Reading a minibinder interface on a pyridoxamine 5'-phosphate oxidase family protein

The target, from Phycisphaerales, possibly one domain of a larger protein: MNLKDYFSQAQGLGVLATSDANGHVDVALYATPHIVDENTIGLIMRPRRSLDNIQKNPQAAYLFIEKTEGYKGVRLYLEKSGQENDPEKIHQLRRSHHGGDEERATLVYFSVTEVRPLVGDKTT

The starting binder, 67 residues long: SLTEEEKELIKAFESIYFGDENDFPEKDSKLIYEIKELLKNGKYKEAAKLIKIFFKEVLFIYPFLFN

In silico complex, binder last:
Amino acid sequence: MNLKDYFSQAQGLGVLATSDANGHVDVALYATPHIVDENTIGLIMRPRRSLDNIQKNPQAAYLFIEKTEGYKGVRLYLEKSGQENDPEKIHQLRRSHHGGDEERATLVYFSVTEVRPLVGDKTT
Amino acid sequence: SLTEEEKELIKAFESIYFGDENDFPEKDSKLIYEIKELLKNGKYKEAAKLIKIFFKEVLFIYPFLFN
């Protein structure tokens, strides 16, 4: 699957699942990922529970449900591979700028270790 | 005064955990921040109206809650 082509046209709901070092899980709403290459995505993460988790446990999963009937979407399995803290790069990458008091954020890079369909059996 | 539906909408919206509100598409991010501003200013009925739109248009998980 070409992730850049997929997410360039996709509309839907994204959820990032993370956990701490002890396996305590959390989920949060995230926009579609920024595609770096076929094996790497970026998510802009404010200093909240998801970011704290990923700094202690690099494993994550991103669930994407398309805004269509038929339960279409993808699941991305992720491992943190790097980060970027330059606020100018993050500002340019963000899709909007409506918050006047923006929290500092981190652009976290993830290796995509597996791509699965949201629902099995419909891969064609 | 607020109806029970309006109270539940506000409670549900305030419990949503966003990774980064400004990384959502322009229309969605604008709506999120408009709702937050109305709530901050105590304009709860106006906020509840926009929260209905948010759940229907942005989350699309709860269309039946708004009939």
């Amino acid at each position: 699957m070409n992730l850049k082509d997929y997410f360039s046209q996709a509309q839907g709901l994204g959820v990032l699942a993370t956990s701490d070092a002890n396996g305590h899980v959390d989920v949060a709403l995230y926009a579609t990922p920024h595609i770096v290459d076929e094996n790497t995505i970026g998510l802009i993460m404010r200093p909240r529970r998801s970011l704290d988790n990923i700094q202690k446990n690099p494993q994550a999963a991103y669930l994407f449900i398309e805004k269509t009937e038929g339960y279409k979407g993808v699941r991305l399995y992720l491992e943190k591979s790097g980060q970027e803290n330059d606020p100018e790069k993050i500002h340019q990458l963000r899709r909007s700028h409506h918050g006047g008091d923006e929290e500092r954020a981190t652009l976290v890079y993830f290796s995509v270790t597996e791509v699965r369909p949201l629902v099995g059996d419909k891969t064609t | 005064s607020l109806t029970e539906e309006e109270k539940e909408l506000i409670k549900a919206f305030e419990s949503i955990y966003f990774g980064d509100e400004n990384d959502f598409p322009e229309k969605d991010s604008k709506l999120i921040y408009e709702i937050k501003e109305l709530l901050k200013n105590g304009k709860y009925k106006e906020a509840a109206k926009l929260i209905k739109i948010f759940f229907k248009e942005v989350l699309f998980i709860y269309p039946f809650l708004f009939n």

The site spans the target's strand around Leu29, the stretch from Ile44 to Ser50, and a loop from Arg94 to Gly99. The binder meets it with a loop running from Ile16 to Phe24, plus parts of its second and third helices. All structures and effects on binding here come from computation, not experiment. Each candidate is compared with the baseline, the best design so far.

What happens when phenylalanine 24, in the binder's loop, is changed to leucine?

Prediction: The mutation is expected to hurt. Phe24 rests against the target's Leu29, Tyr30 and Ala31, and its backbone hydrogen-bonds to Ser96. Leucine keeps only Ala31, so it is probably too small to cover this patch.

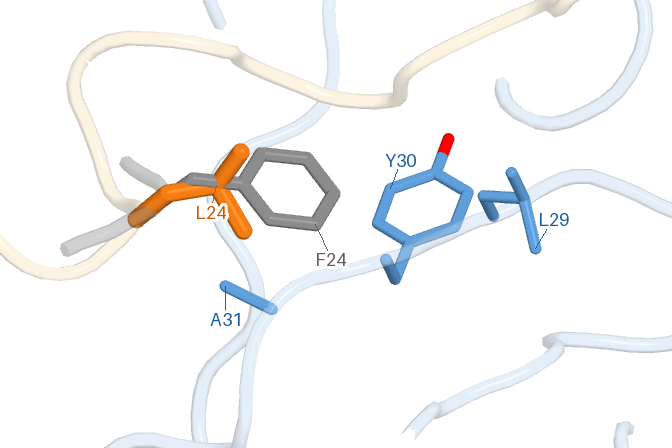
Phenylalanine 24 to leucine, with the old side chain gray, the new one orange, and target Leu29, Tyr30 and Ala31 blue. Dashes in these pictures mark polar contacts in a single prediction; only those that persist from model to model count as bonds in the text.

What about glutamate 26 to aspartate, in the binder's second helix?

Prediction: Little change is expected. The shorter acid still hydrogen-bonds to the target's His98 and now also touches Ser96. Either length seems to serve.

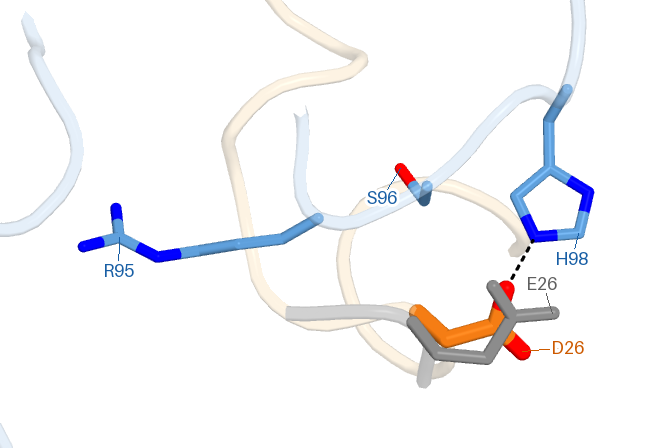
Glutamate 26 to aspartate, near target Arg95, Ser96 and His98.

Does lysine 30 to histidine, a turn along that helix, make a difference?

Prediction: By the model, binding is about as likely as before. Both side chains lie against the target's His98, and the ring finds no new partner.

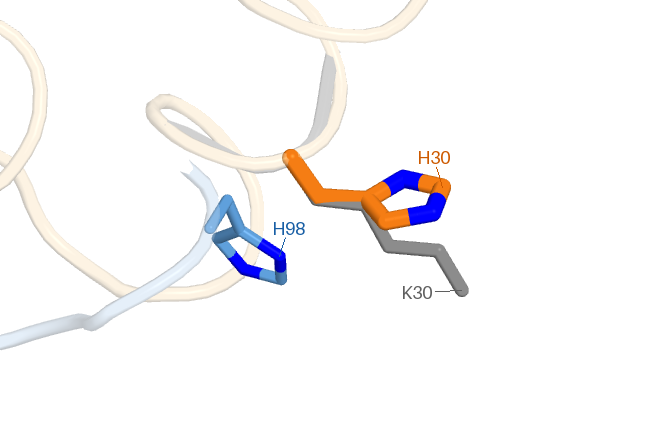
Lysine 30 to histidine, beside target His98.

How does glutamate 57 to arginine, in the third helix, fare?

Prediction: The charge reversal is expected neither to help nor to hurt. This position hydrogen-bonds to the target's Lys67 through its backbone, which arginine does equally well.

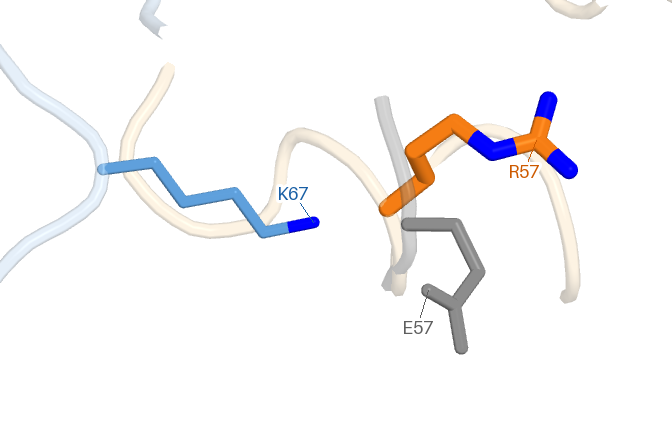
Glutamate 57 to arginine, beside target Lys67.

What follows from glutamate 26 to isoleucine?

Prediction: This candidate is far less likely to bind, by the model, which cannot place it reliably on the target. Glutamate and aspartate both hydrogen-bond to the target's His98. Isoleucine's side chain cannot, and its branching may also crowd this polar spot.

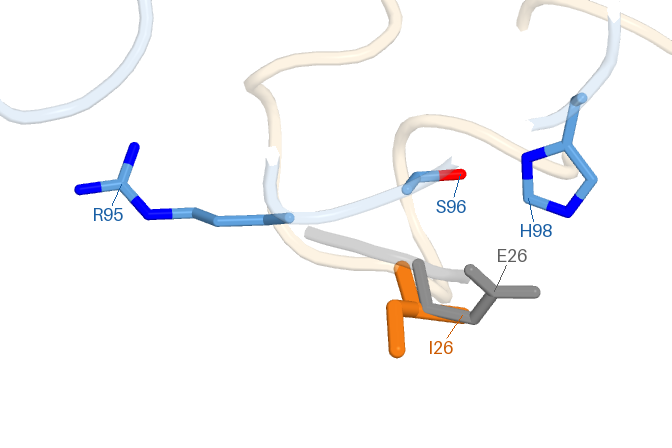
Glutamate 26 to isoleucine, near target Arg95, Ser96 and His98.

Does serine 29 to threonine, in the binder's second helix, matter?

Prediction: No real effect is expected. Threonine keeps the hydroxyl and its hydrogen bond to the target's Ser96. Added packing against Ser96 and His98 brings no clear gain.

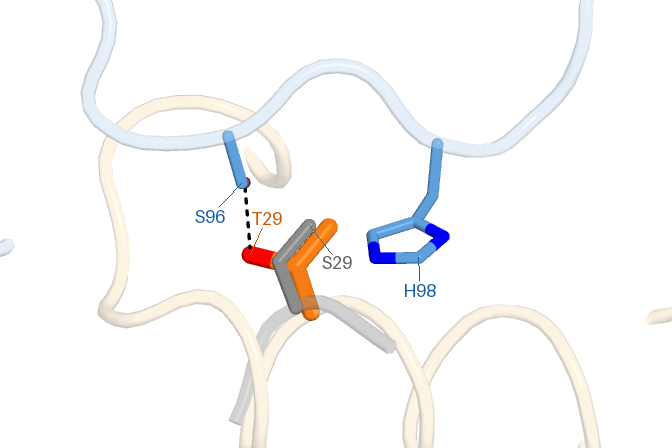
Serine 29 to threonine, near target Ser96 and His98.

And tyrosine 33 to phenylalanine, in the same helix?

Prediction: The candidate is about as likely to bind as the baseline, by the model. Removing the hydroxyl costs a hydrogen bond to the target's Arg46, but the ring stays against His98 and Gly99. That bond appears dispensable.

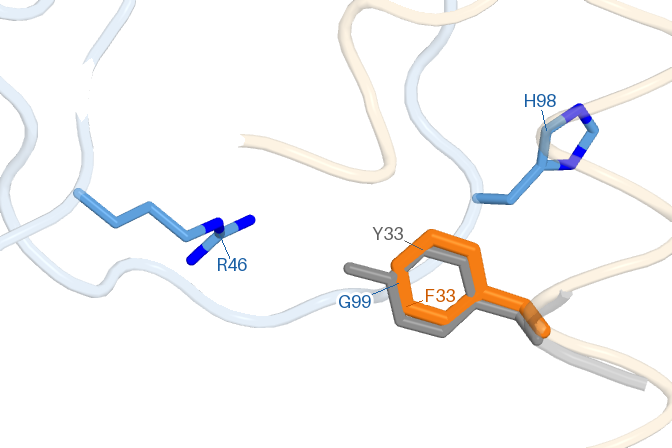
Tyrosine 33 to phenylalanine, near target Arg46, His98 and Gly99.

What does leucine 59 to isoleucine do in the third helix?

Prediction: Expected binding holds steady. Leu59 only grazes the target's Leu13 and Leu29. Isoleucine sits more firmly against Leu13, apparently too peripheral a contact to matter.

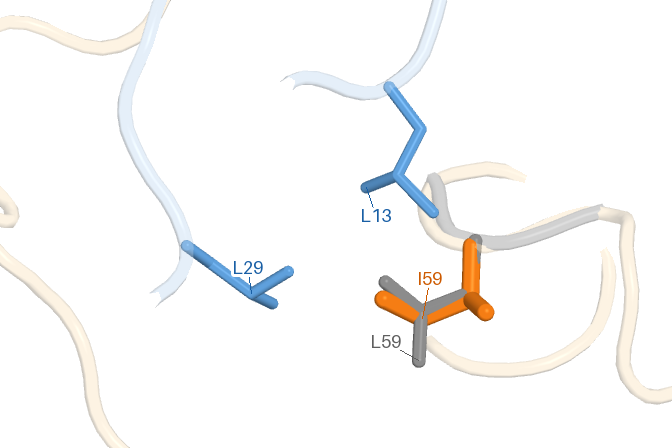
Leucine 59 to isoleucine, near target Leu13 and Leu29.

How about isoleucine 16 to threonine, in the binder's loop?

Prediction: The mutation is expected to be neutral. Threonine is smaller and more polar, but shares isoleucine's branched shape and still touches the target's Leu29.

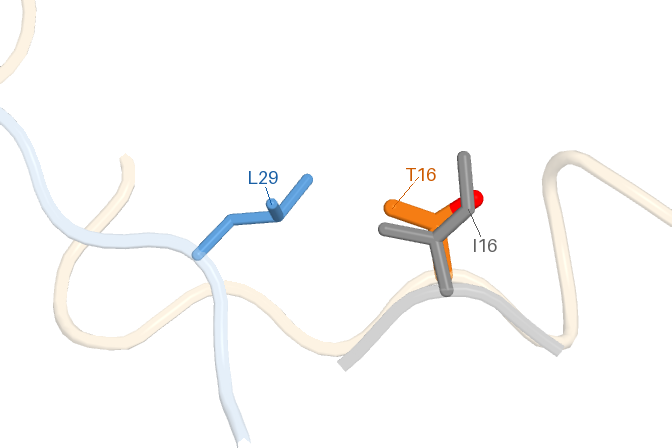
Isoleucine 16 to threonine, beside target Leu29.

What if the mutation is tyrosine 33 to glutamate?

Prediction: Binding becomes less likely, by the model. Glutamate still touches the target's His98 but loses Gly99 and Arg46, and the binder's Asn22 and Phe24 lose contacts with Ser96. Since phenylalanine is tolerated, the ring is probably what counts, perhaps by steadying the target's loop.

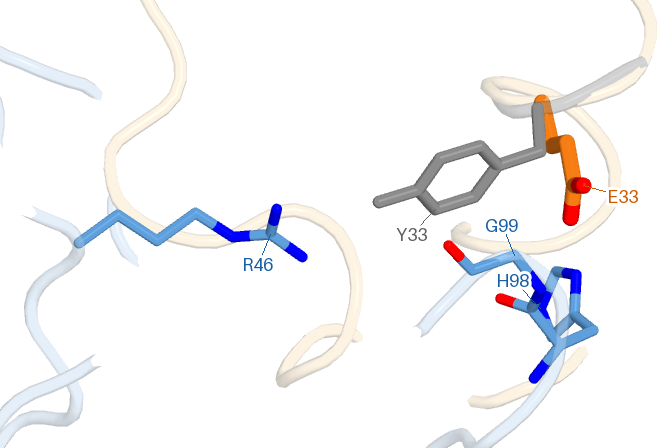
Tyrosine 33 to glutamate, near target Arg46, His98 and Gly99.

What comes of aspartate 20 to threonine, midway along the binder's loop?

Prediction: This is expected to hurt, and no dependable bound arrangement emerges. Asp20 nestles against the target's Ile44 and forms salt bridges with Arg46 and Arg94. Uncharged threonine cannot balance those arginines, which likely explains the loss.

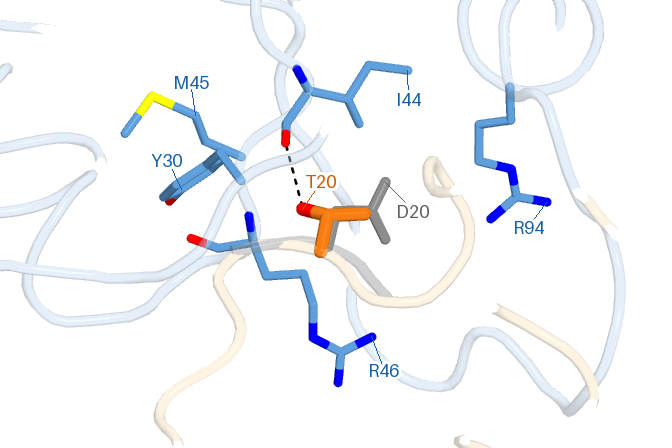
Aspartate 20 to threonine, near target Ile44, Arg46 and Arg94.

How does glutamate 21 to proline, next door, compare?

Prediction: The model finds binding neither more nor less likely. Salt bridges to the target's Arg46 and Arg48 give way to simple packing against Arg46. These bridges may be worth little, or proline may compensate by stiffening the loop.

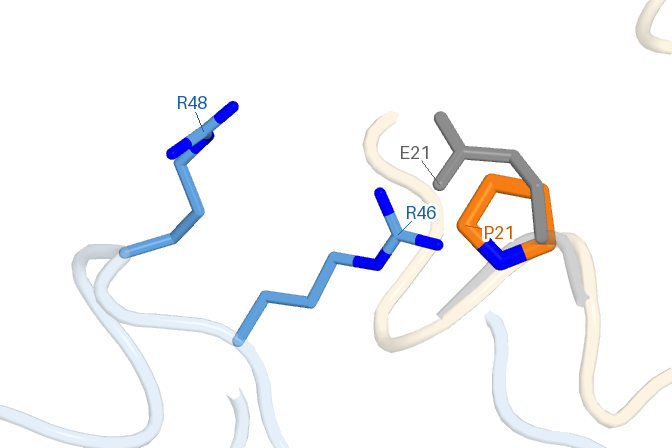
Glutamate 21 to proline, near target Arg46 and Arg48.

What is the effect of asparagine 22 to aspartate, in the same loop?

Prediction: The mutation is expected to help. Asn22 hydrogen-bonds to the backbone of the target's Ser96, His98 and Gly99. Aspartate, nearly identical in shape, keeps those links, adds a salt bridge to Arg46, and packs against Arg94 and His98. Negative charge plausibly suits this arginine-rich spot. The candidate becomes the baseline.

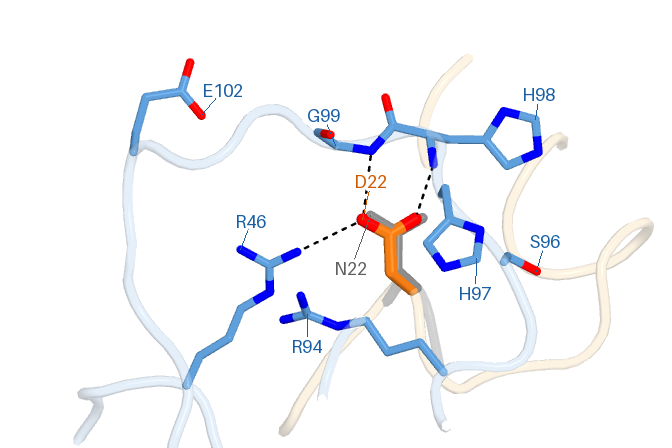
Asparagine 22 to aspartate, near target Arg46, Arg94 and Ser96 to Gly99.

With Asp22 in place, what does leucine 59 to valine do?

Prediction: No appreciable shift is expected. Valine touches the target's Leu13, as leucine does in this baseline. The binder's Tyr17 loses contacts with target Arg48 to Ser50, without evident net cost.

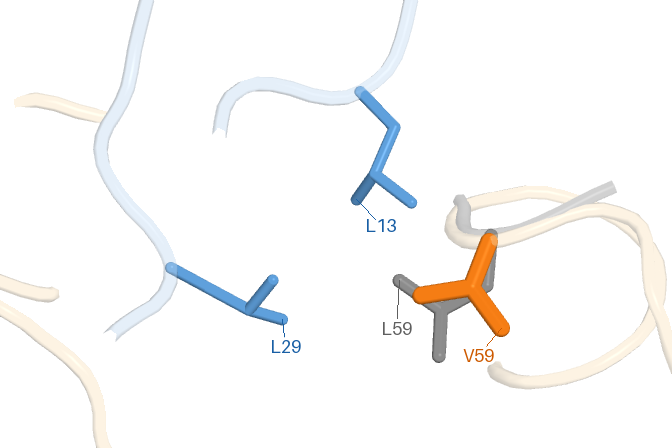
Leucine 59 to valine, near target Leu13 and Leu29.

How does phenylalanine 24 to tryptophan turn out?

Prediction: It is expected to hurt badly. Tryptophan still covers the target's Leu29, Tyr30 and Ala31, but loses the backbone bond to Ser96. The binder's Ile16 and Tyr17 also lose contacts with Leu29, including a backbone pairing. The larger ring seems to push the loop out of position; with leucine also unfavorable, this suggests a narrow size preference.

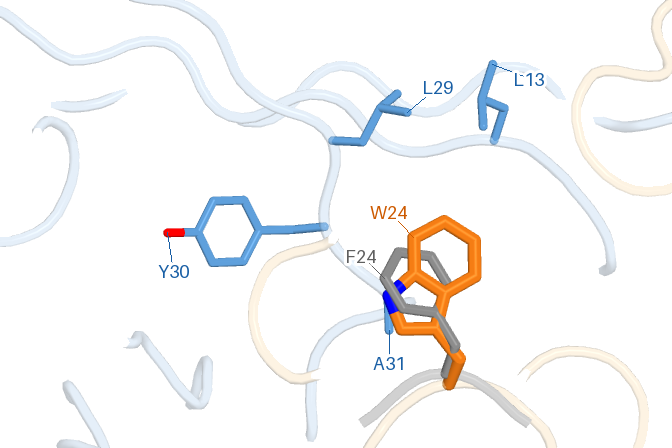
Phenylalanine 24 to tryptophan, near target Leu13, Leu29, Tyr30 and Ala31.

What happens with aspartate 20 to leucine?

Prediction: By the model, this candidate is much less likely to bind, and its position on the target is uncertain. Leucine would put hydrocarbon where a carboxylate pairs with the target's Arg46 and Arg94. Like threonine, it points to a need for the charge.

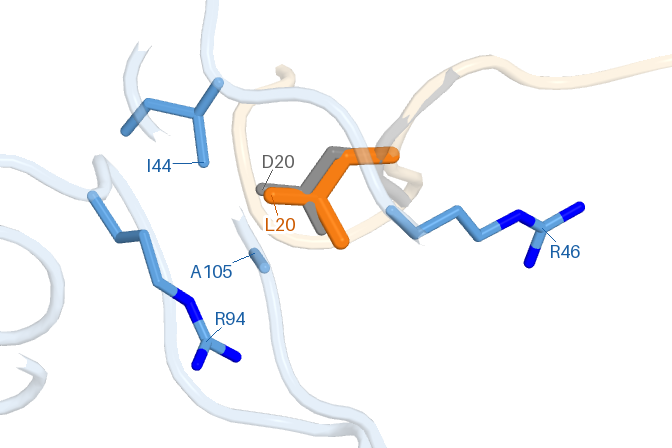
Aspartate 20 to leucine, near target Ile44, Arg46 and Arg94.

And aspartate 23 to asparagine, also in the loop?

Prediction: The mutation is expected to hurt. Asparagine keeps the contacts with the target's His34, Ile44 and the backbone of Arg95, but loses the salt bridge to Arg95. With shape largely preserved, the missing charge is the likely cause.

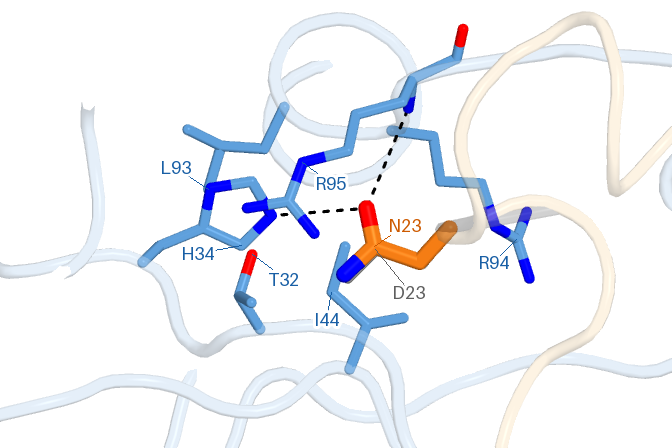
Aspartate 23 to asparagine, near target His34, Ile44 and Arg95.

What does tyrosine 17 to glutamate do, near the start of the loop?

Prediction: This candidate is more likely to bind, by the model. Glutamate preserves tyrosine's backbone pairing with the target's Leu29, its packing on Ala28, Arg48 and Arg49, and its hydrogen bonds to Arg49 and Ser50. The contacts do not explain the gain: no salt bridge appears, and like charges now sit close, Glu17 by the target's Asp26 and the binder's Lys36 by Arg48. General attraction to the nearby arginines may contribute. This becomes the baseline.

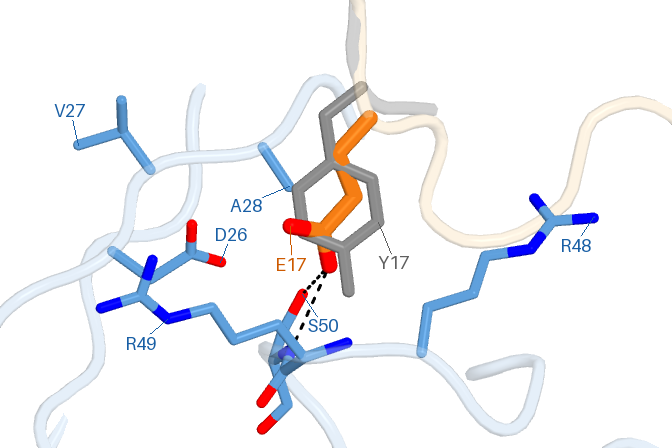
Tyrosine 17 to glutamate, near target Asp26, Ala28, Arg48, Arg49 and Ser50.

Does leucine 59 to valine behave differently alongside Glu17?

Prediction: Again, expected binding barely moves. Here leucine rests on the target's Leu29, while valine only brushes Leu13, so that packing seems to contribute little.

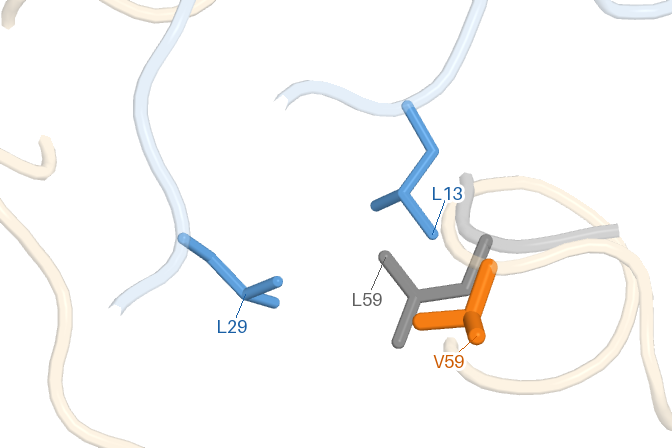
Leucine 59 to valine in the Glu17 design, near target Leu13 and Leu29.

The best design carries two mutations, asparagine 22 to aspartate and tyrosine 17 to glutamate. By the model, it is far more likely to bind than the starting binder, and its interface is confidently predicted.

Its sequence: SLTEEEKELIKAFESIEFGDEDDFPEKDSKLIYEIKELLKNGKYKEAAKLIKIFFKEVLFIYPFLFN

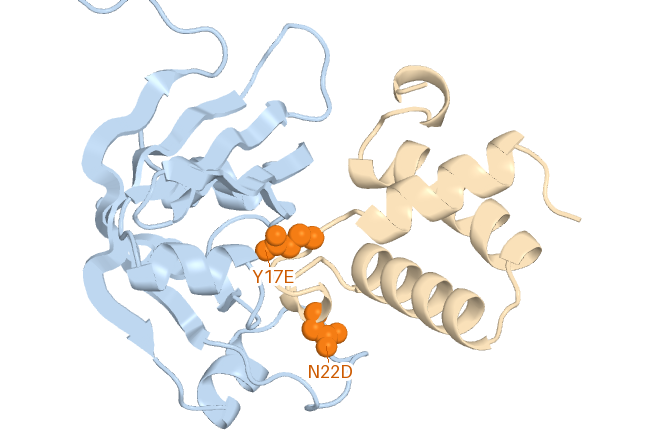
The whole final complex, with the target pale blue, the binder pale orange, and the changed side chains as orange spheres.

Against this target, the predictions favor an acidic loop whose backbone pairs with the target's Leu29, Arg46 and Ser96. They favor aspartate at binder positions 20, 22 and 23, facing the target's Arg46, Arg94 and Arg95, and glutamate over tyrosine at 17. Binder position 24 does best with phenylalanine over the target's Leu29 to Ala31. Beside the target's His98, the binder does well with an acid at 26 and an aromatic ring at 33.

Binder positions 16, 21, 29, 30, 57 and 59 tolerate the substitutions tried. The predictions argue against removing the charge at 20 or 23, shrinking or enlarging the side chain at 24, putting a hydrophobic branch at 26, or trading the ring at 33 for an acid.